Student: The target is a sigma factor-like helix-turn-helix DNA-binding protein from Flavobacteriaceae.

Target sequence: MEELDPPLINQLISKVTQEIKKLPPKCQAIFVLSKKDGLTNKEISEYMEVSVKTVEAHITNAFEILREKLGEEYSSFLFLLFGKYQGNPVISSSTTK

Starting minibinder sequence: SDEEEREINKLLAVFRFEILAEVQRRYEREGKNVDIESVLEKADELAERLLKYIRENYTDKELIEYAEKFLKEYRKILREFLEARQ

Backbone model:
């Protein structure tokens, strides 16, 4: 089961895709709209009829679940694939006006 | 604007996909002997062309700055990813 050579990128994508399919339905739908269809959080919030904060929370929760299921060694790969580093709140979105 | 944000996010996604495809192709040819610095040089070439395009076609300074910071972080994480696989 262990790789003799470094896992091919496609093998890593397949593993990530399998875990995405196991996400809670709302998280999965929002994550796919964001990461595969490229919709902004505002567009997703309008489409799903939820707040932008709710969209952000679902995306964050999706990354938390993926990190837990895939393990720490996938943290860099998730960023390379999706552009969000798990646990990284680089853009302020707080109540700071 | 929302439209510019979506467009820039798609450009960055294409960039990420192209880099991962390049890494895939190098591993298929070279196995563990992939030259990390050569991969990073290719990533720098693609990032420079992407930033030039973004600066020429978009005016939202916060989005342009976001793209610049993202590409710097991407390069750092890419190096760490490749080093961990060796």
């Amino acid at each position: 089961m262990e790789e003799l050579d470094p896992p091919l990128i496609n093998q890593l994508i397949s593993k990530v895709t399998q875990e995405i399919k196991k996400l809670p339905p709302k998280c999965q739908a929002i994550f796919v709209l964001s990461k595969k269809d490229g919709l902004t959080n505002k567009e997703i919030s309008e489409y799903m009829e939820v707040s932008v904060k709710t969209v952000e929370a679902h995306i964050t929760n999706a990354f938390e679940i993926l990190r837990e299921k895939l393990g720490e060694e996938y943290s860099s790969f998730l960023f390379l694939l999706f552009g969000k580093y798990q646990g990284n709140p680089v853009i302020s979105s707080s109540t700071t006006k | 604007s929302d439209e510019e944000e979506r467009e820039i996010n798609k450009l960055l996604a294409v960039f990420r996909f192209e880099i991962l495809a390049e890494v895939q192709r190098r591993y298929e040819r070279e196995g563990k002997n992939v030259d990390i610095e050569s991969v990073l040089e290719k990533a720098d070439e693609l990032a420079e062309r992407l930033l030039k395009y973004i600066r020429e076609n978009y005016t939202d300074k916060e989005l342009i700055e976001y793209a610049e910071k993202f590409l710097k972080e991407y390069r750092k994480i890419l190096r760490e990813f490749l080093e961990a696989r060796q």

Tutor: None of these binders has been made or assayed, so all structures and binding effects are predictions.

Student: What does Gln24Ile + Tyr27Lys + Phe81Val do to the binder?

Tutor: Gln24 hydrogen-bonds to the backbone of target Ile9 and Asn10, Tyr27 rests on target Pro6, and Phe81 sits among target Ile9, Leu12, Ser76, Phe77 and Leu80. Predicted affinity is far lower, and no reliable bound arrangement emerges. Losing both hydrogen bonding and aromatic bulk may explain it, but the substitutions cannot be judged separately.

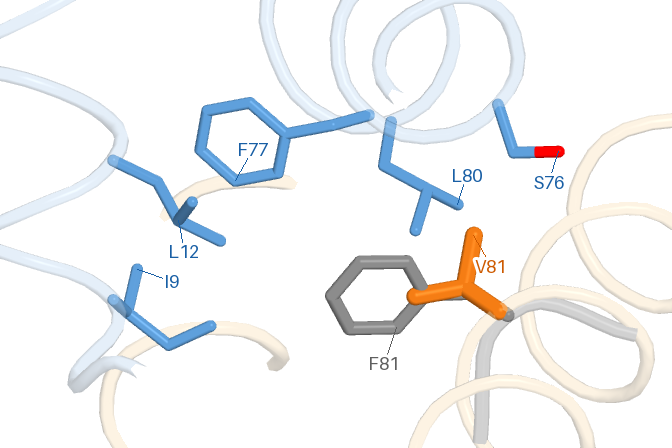
Phe81Val is overlaid on the parent's pose near target Ile9, Leu12, Ser76, Phe77 and Leu80, with the old side chain gray, the new one orange and target residues blue. Throughout, dashed lines are the polar contacts of just the one model drawn; the description keeps to bonds found in a majority of the models.

Student: How about Asp2Glu?

Tutor: Asp2, in the binder's first helix, forms a salt bridge with target Lys42. Predicted affinity is essentially unchanged. The longer glutamate lies against Lys42 and hydrogen-bonds to target Thr40, apparently an even trade.

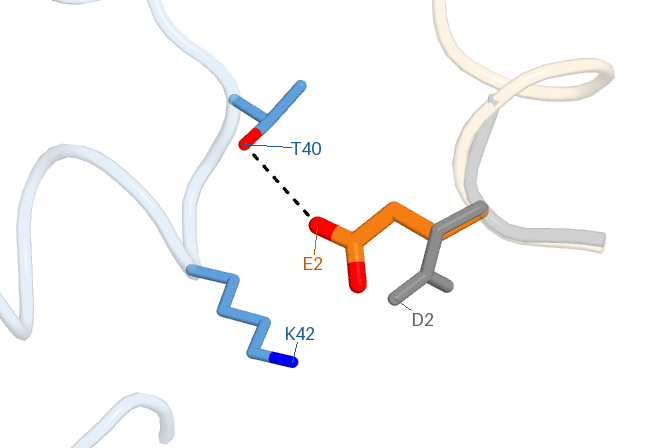
Asp2Glu is shown by target Thr40 and Lys42, with the parent overlaid on the new pose.

Student: And shortening an amide, with Gln24Asn?

Tutor: Gln24 reaches from the first helix to the backbone of target Ile9 and Asn10. The variant has about the same predicted affinity. Asparagine bonds to the target's Leu8 and Ile9 backbone and to Asn10, so a shorter amide seems able to do similar work.

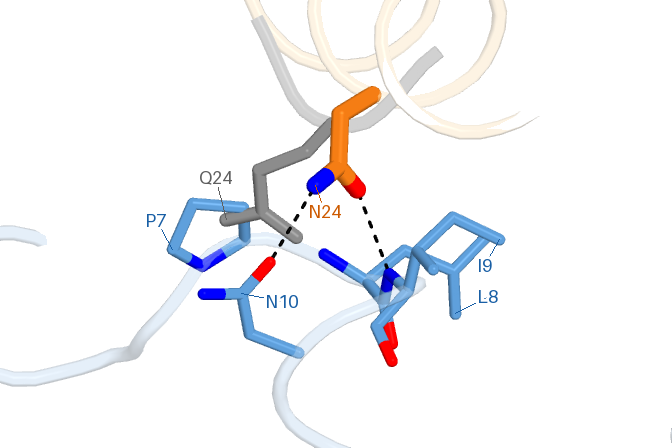
Gln24Asn is shown beside target Pro7, Leu8, Ile9 and Asn10.

Student: What follows from Arg16Lys + Leu20Gln + Phe81Asn?

Tutor: Arg16 bonds to the backbone of target Leu81, while Leu20 and Phe81 both touch target Ile9, Phe77 and Leu80. The predicted loss is large, and the binder cannot be placed with confidence. Two polar amides probably suit that oily surface poorly, though the lysine may contribute too.

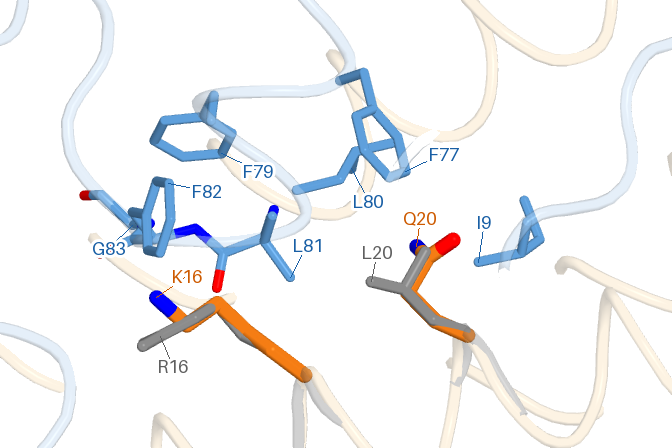
Arg16Lys and Leu20Gln are overlaid on the parent's pose near target Ile9, Phe77, Leu80 and Leu81.

Student: What about Asp2Glu + Gln24Glu + Tyr74Phe?

Tutor: Asp2 pairs with target Lys42, and Gln24 holds target Ile9 and Asn10. Tyr74, in the third helix, lies on target Phe79 and Leu80 and bonds to the latter's backbone. Predicted affinity decreases. Phe74 keeps the packing but lacks the hydroxyl for that bond, Glu2 approaches the like charge of target Glu43, and Glu24 retains its backbone bonds. The missing hydroxyl, repulsion or the new charge at position 24 could each carry a cost.

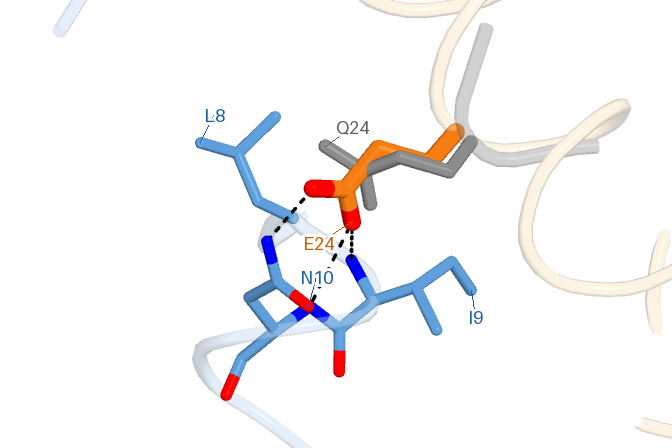
Gln24Glu is shown with target Leu8, Ile9 and Asn10.

Student: How does Asp2Glu + Lys10Gln + Ile77Val fare?

Tutor: Asp2 has its salt bridge, Lys10 only grazes target Asp37, and Ile77 contacts target Ser76, Phe79 and Leu80. This variant is predicted to stabilize the complex and becomes the parent sequence. Glu2 bonds to target Thr40, Gln10 bonds to the Asp37 backbone, and Val77 keeps the same neighbors as isoleucine. The glutamine's new bond is a plausible cause, since Asp2Glu alone changes little, but its effect is not isolated.

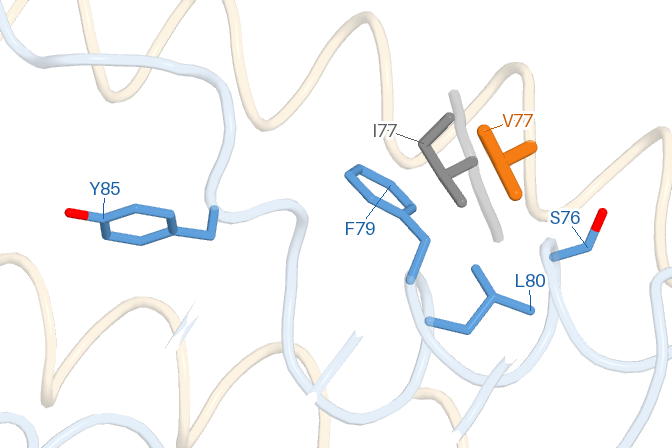
Ile77Val is shown among target Ser76, Phe79, Leu80 and Tyr85.

Student: From there, what does Glu2Asp + Gln24Glu + Glu73Lys do?

Tutor: Glu2 touches target Thr40 and Lys42, Gln24 bonds to the target's Ile9 and Asn10 backbone, and Glu73 leans on target Phe79. Predicted affinity is lower. Lys73 still meets Phe79, but Asp2 hardly reaches its partners, and Glu24 bonds to Asn10 without the backbone bonds. Weaker anchoring at both ends of the first helix may be responsible.

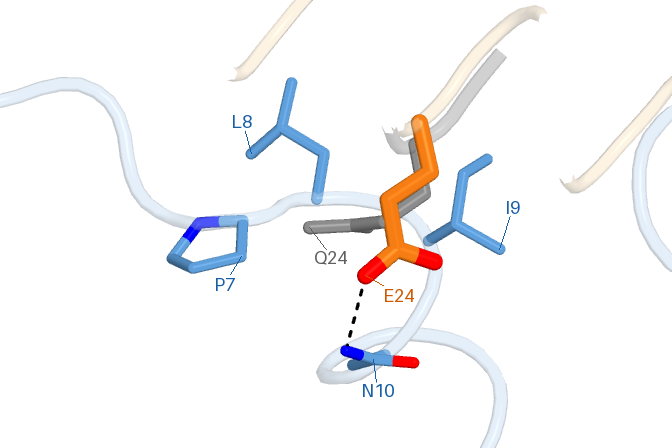
Gln24Glu is shown next to target Pro7, Leu8, Ile9 and Asn10.

Student: And Glu5Ala + Glu28Asp + Phe70Leu?

Tutor: Glu5 rests on target Thr40, Glu28 brushes target Asn10, and Phe70 covers target Phe79 and Gly83. The result is a predicted loss. Ala5 now meets target Ile91, Asp28 skims target Pro7, and Leu70 contacts target Lys84 instead of Phe79. Giving up the contact between aromatic rings is one likely contributor.

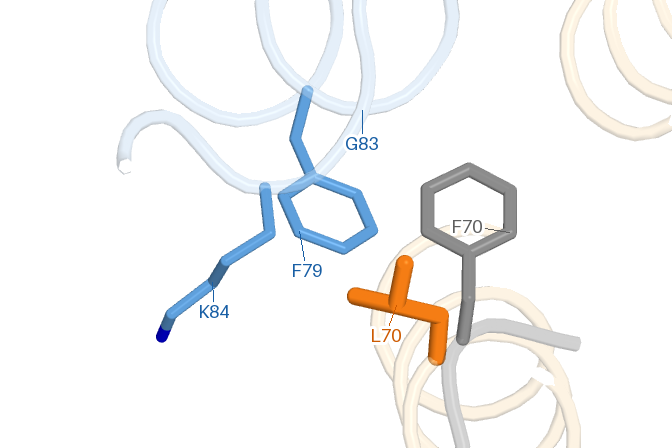
Phe70Leu is shown with target Phe79, Gly83 and Lys84.

Student: What happens with the charge reversal Arg6Glu?

Tutor: Arg6, in the first helix, touches target Leu39 and forms a salt bridge with target Glu43. The substitution is predicted to destabilize the complex. Glu6 puts a negative charge near Glu43, and binder Glu2 loses its hold on target Thr40 and Lys42. Replacing attraction with repulsion probably loosens this end of the helix.

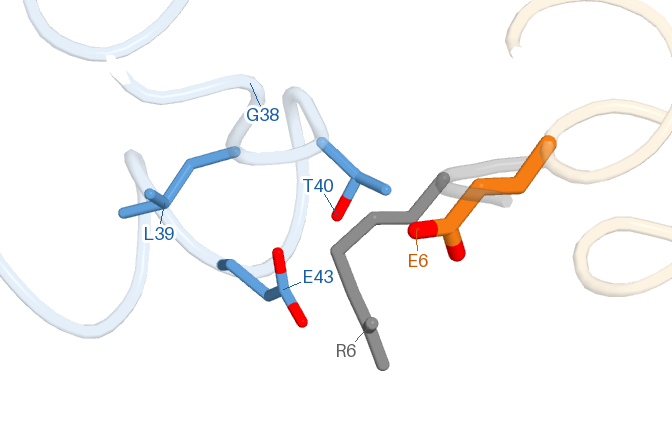
Arg6Glu is shown near target Gly38, Leu39, Thr40 and Glu43.

Student: What about Phe17Leu?

Tutor: Phe17, also in the first helix, makes no consistent contact with the target. Predicted affinity increases, and Leu17 joins the parent sequence. It only brushes target Leu81, so direct contacts do not explain the gain. Perhaps the smaller side chain lets the binder's own helices settle differently.

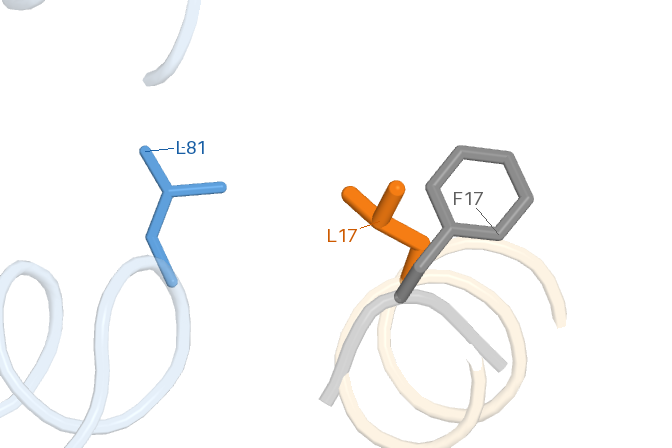
Phe17Leu is shown beside target Leu81.

Student: How does Leu78Tyr compare?

Tutor: Leu78, in the third helix, sits against target Leu80. Predicted affinity decreases sharply. Tyrosine still touches Leu80, but binder Phe81 loses contact with target Ser76. That small change hardly accounts for the outcome, though the bulkier, more polar ring may disturb the surrounding packing.

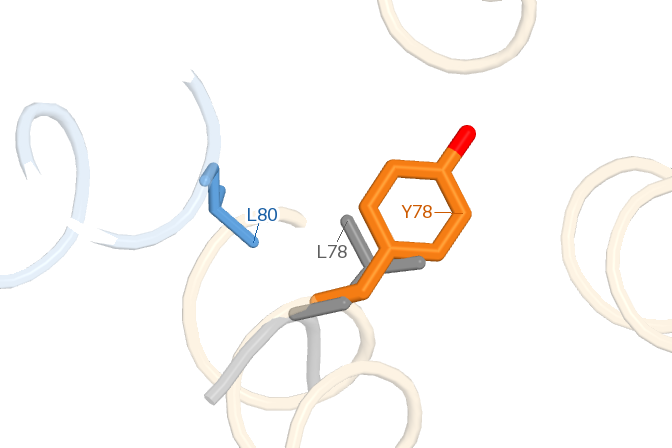
Leu78Tyr is shown with target Leu80.

Student: And Tyr27Gln?

Tutor: In this parent sequence, Tyr27 just grazes target Leu8. Predicted affinity holds steady, and the substitution is not kept. Glutamine lies on Leu8 and bonds to the backbone of target Pro7 and Ile9. At the edge of an interface, such bonds may merely replace those made with water.

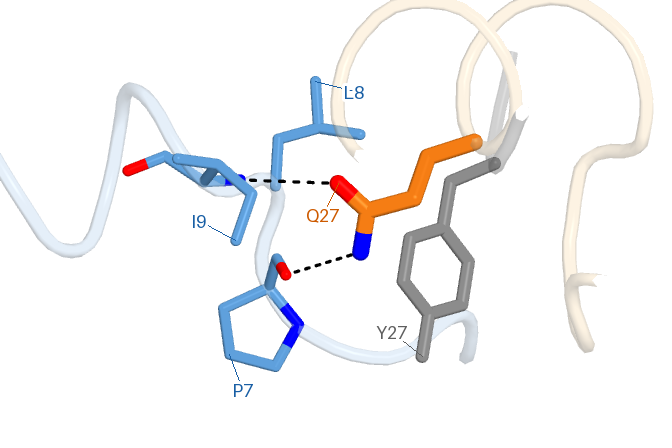
Tyr27Gln is shown near target Pro7, Leu8 and Ile9.

Student: What comes of Asn9Gly + Tyr27Met + Val77His?

Tutor: Binder Asn9 bonds to the backbone of target Gly38, Tyr27 skims target Leu8, and Val77 meets target Ser76, Phe79 and Leu80. There is a large predicted loss. Gly9 makes no lasting contact, Met27 rests on Leu8, and His77 keeps Phe79 but exchanges Ser76 and Leu80 for target Tyr85. Glycine may weaken the helix, and histidine may fit a largely nonpolar site badly, but their shares are unknown.

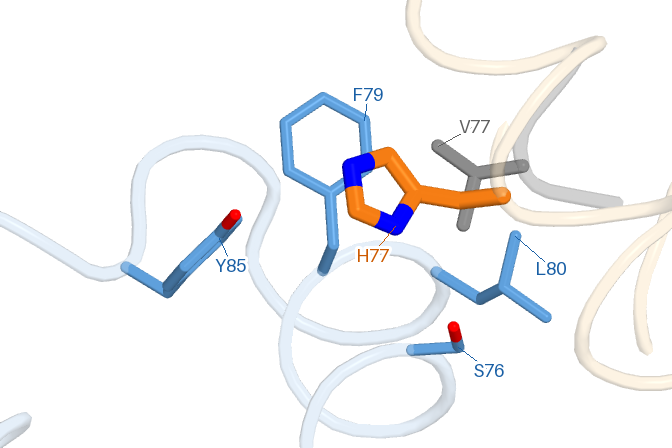
Val77His is shown among target Ser76, Phe79, Leu80 and Tyr85.

Student: What does Glu62Ala do?

Tutor: Glu62, early in the third helix, has no regular partner on the target. There is no clear predicted gain or loss. Alanine scarcely reaches target Ile91 and Ser93, suggesting a peripheral position. Binder Phe81 loses target Ser76 here too, so that contact alone seems dispensable.

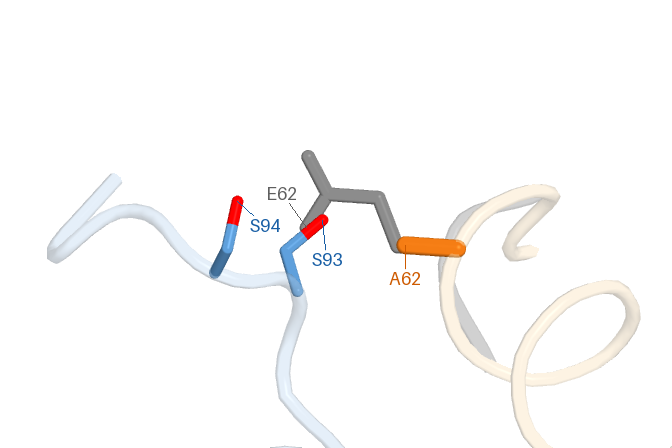
Glu62Ala is shown near target Ser93 and Ser94.

Student: What about Leu20Gln on its own?

Tutor: Leu20 nestles among target Ile9, Phe77, Leu80 and Leu81. Predicted affinity is much lower. Glutamine only grazes target Ile9, Ile13 and Leu81. Binder Arg16 also loses a bond to the target's Phe82 backbone, and binder Gln24 loses both of its backbone bonds. The leucine probably seats the helix on this hydrophobic patch, holding its polar neighbors in reach of their partners.

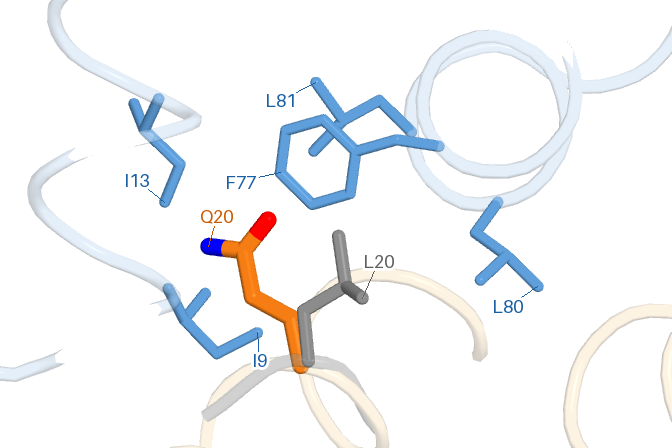
Leu20Gln is shown among target Ile9, Ile13, Phe77, Leu80 and Leu81.

Student: How does Arg16Tyr + Tyr74Phe + Phe81Leu turn out?

Tutor: Arg16 bonds to the backbone of target Leu81 and Phe82, Tyr74 bonds to that of target Leu80, and Phe81 fills the patch around target Ile9 and Phe77. The variant is predicted to destabilize the complex greatly, leaving its geometry uncertain. It removes the groups that make those backbone bonds and shrinks a hydrophobic anchor, any of which might matter.

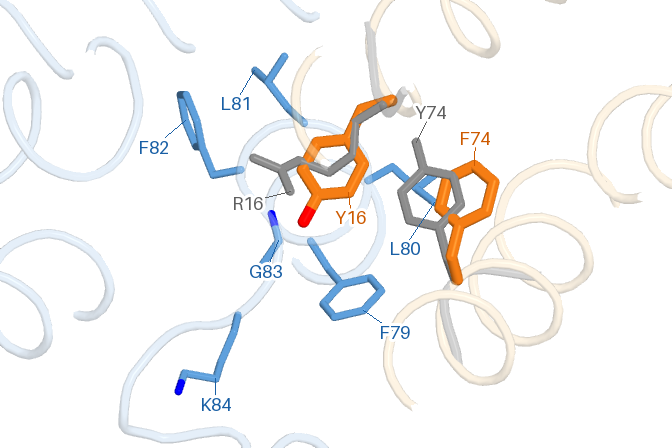
Arg16Tyr and Tyr74Phe are overlaid on the parent's pose beside target Phe79 through Lys84.

Student: And Glu62Thr?

Tutor: Glu62 again starts without a steady target contact. Predicted affinity stays about level, so the parent sequence stands. Threonine makes only a glancing contact with target Ser94, which, like the alanine result, suggests this position contributes little.

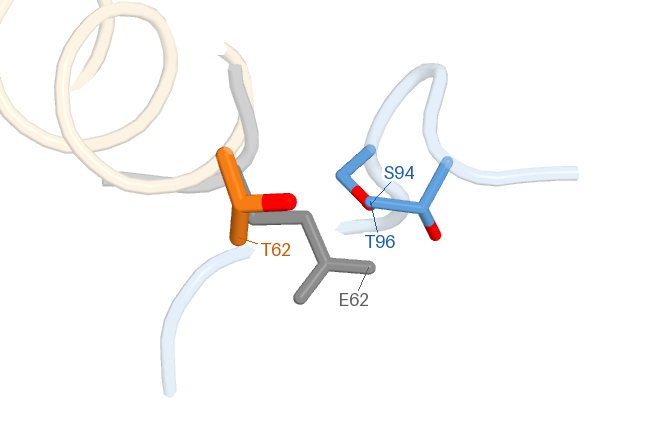
Glu62Thr is shown near target Ser94 and Thr96.

Student: What is the effect of Ala13Ile?

Tutor: Ala13, in the binder's first helix, has no persistent contact with the target. Predicted affinity is higher, and the substitution enters the parent sequence. Isoleucine reaches target Lys36, probably adding nonpolar contact across a gap that alanine is too short to span.

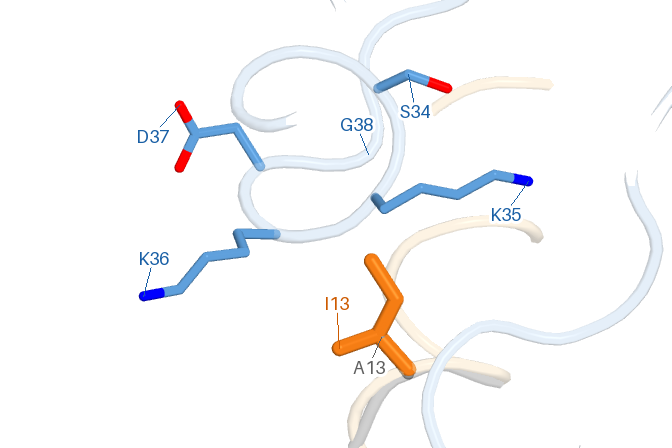
Ala13Ile is shown beside target Ser34, Lys35, Lys36, Asp37 and Gly38.

Student: Which design is best overall?

Tutor: It carries Asp2Glu + Lys10Gln + Ala13Ile + Phe17Leu + Ile77Val. Its predicted affinity is far higher than the starting binder's, and its interface is modelled with confidence.

Final sequence: SEEEEREINQLLIVFRLEILAEVQRRYEREGKNVDIESVLEKADELAERLLKYIRENYTDKELIEYAEKFLKEYRKVLREFLEARQ

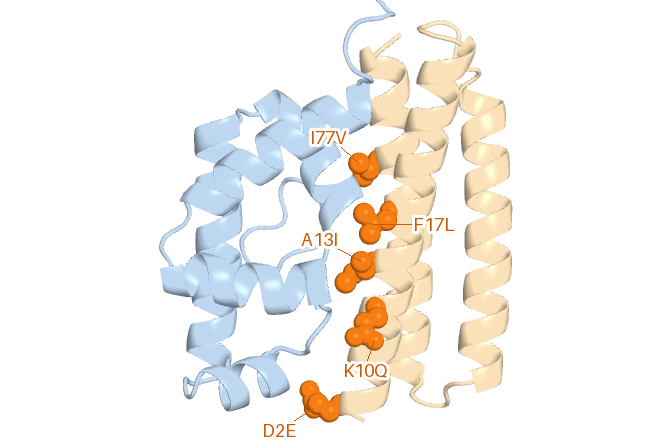
The final complex is shown with the target pale blue, the binder pale orange and side chains that differ from the start as orange spheres.

Student: So what does this target want from a binder?

Tutor: The predictions favor a hydrophobic center against target Ile9, Phe77, Phe79, Leu80 and Leu81. Single substitutions make the clearest case for leucine at binder positions 20 and 78. Aromatic Phe70, Tyr74 and Phe81 and a compact, nonpolar Val77 complete that binder surface, although their support comes from combined substitutions.

Around it, the predictions favor side chains that hydrogen-bond to the target's backbone: binder Asn9, Gln10, Arg16, the Tyr74 hydroxyl and an amide at position 24. They also favor arginine at binder position 6 facing target Glu43, isoleucine at 13 against target Lys36, and leucine at 17. Either acid serves at position 2, and position 62 is tolerant. The things to avoid are polar or oversized side chains in the hydrophobic center, negative charge at position 6, and combinations that strip away aromatic packing and backbone bonds together.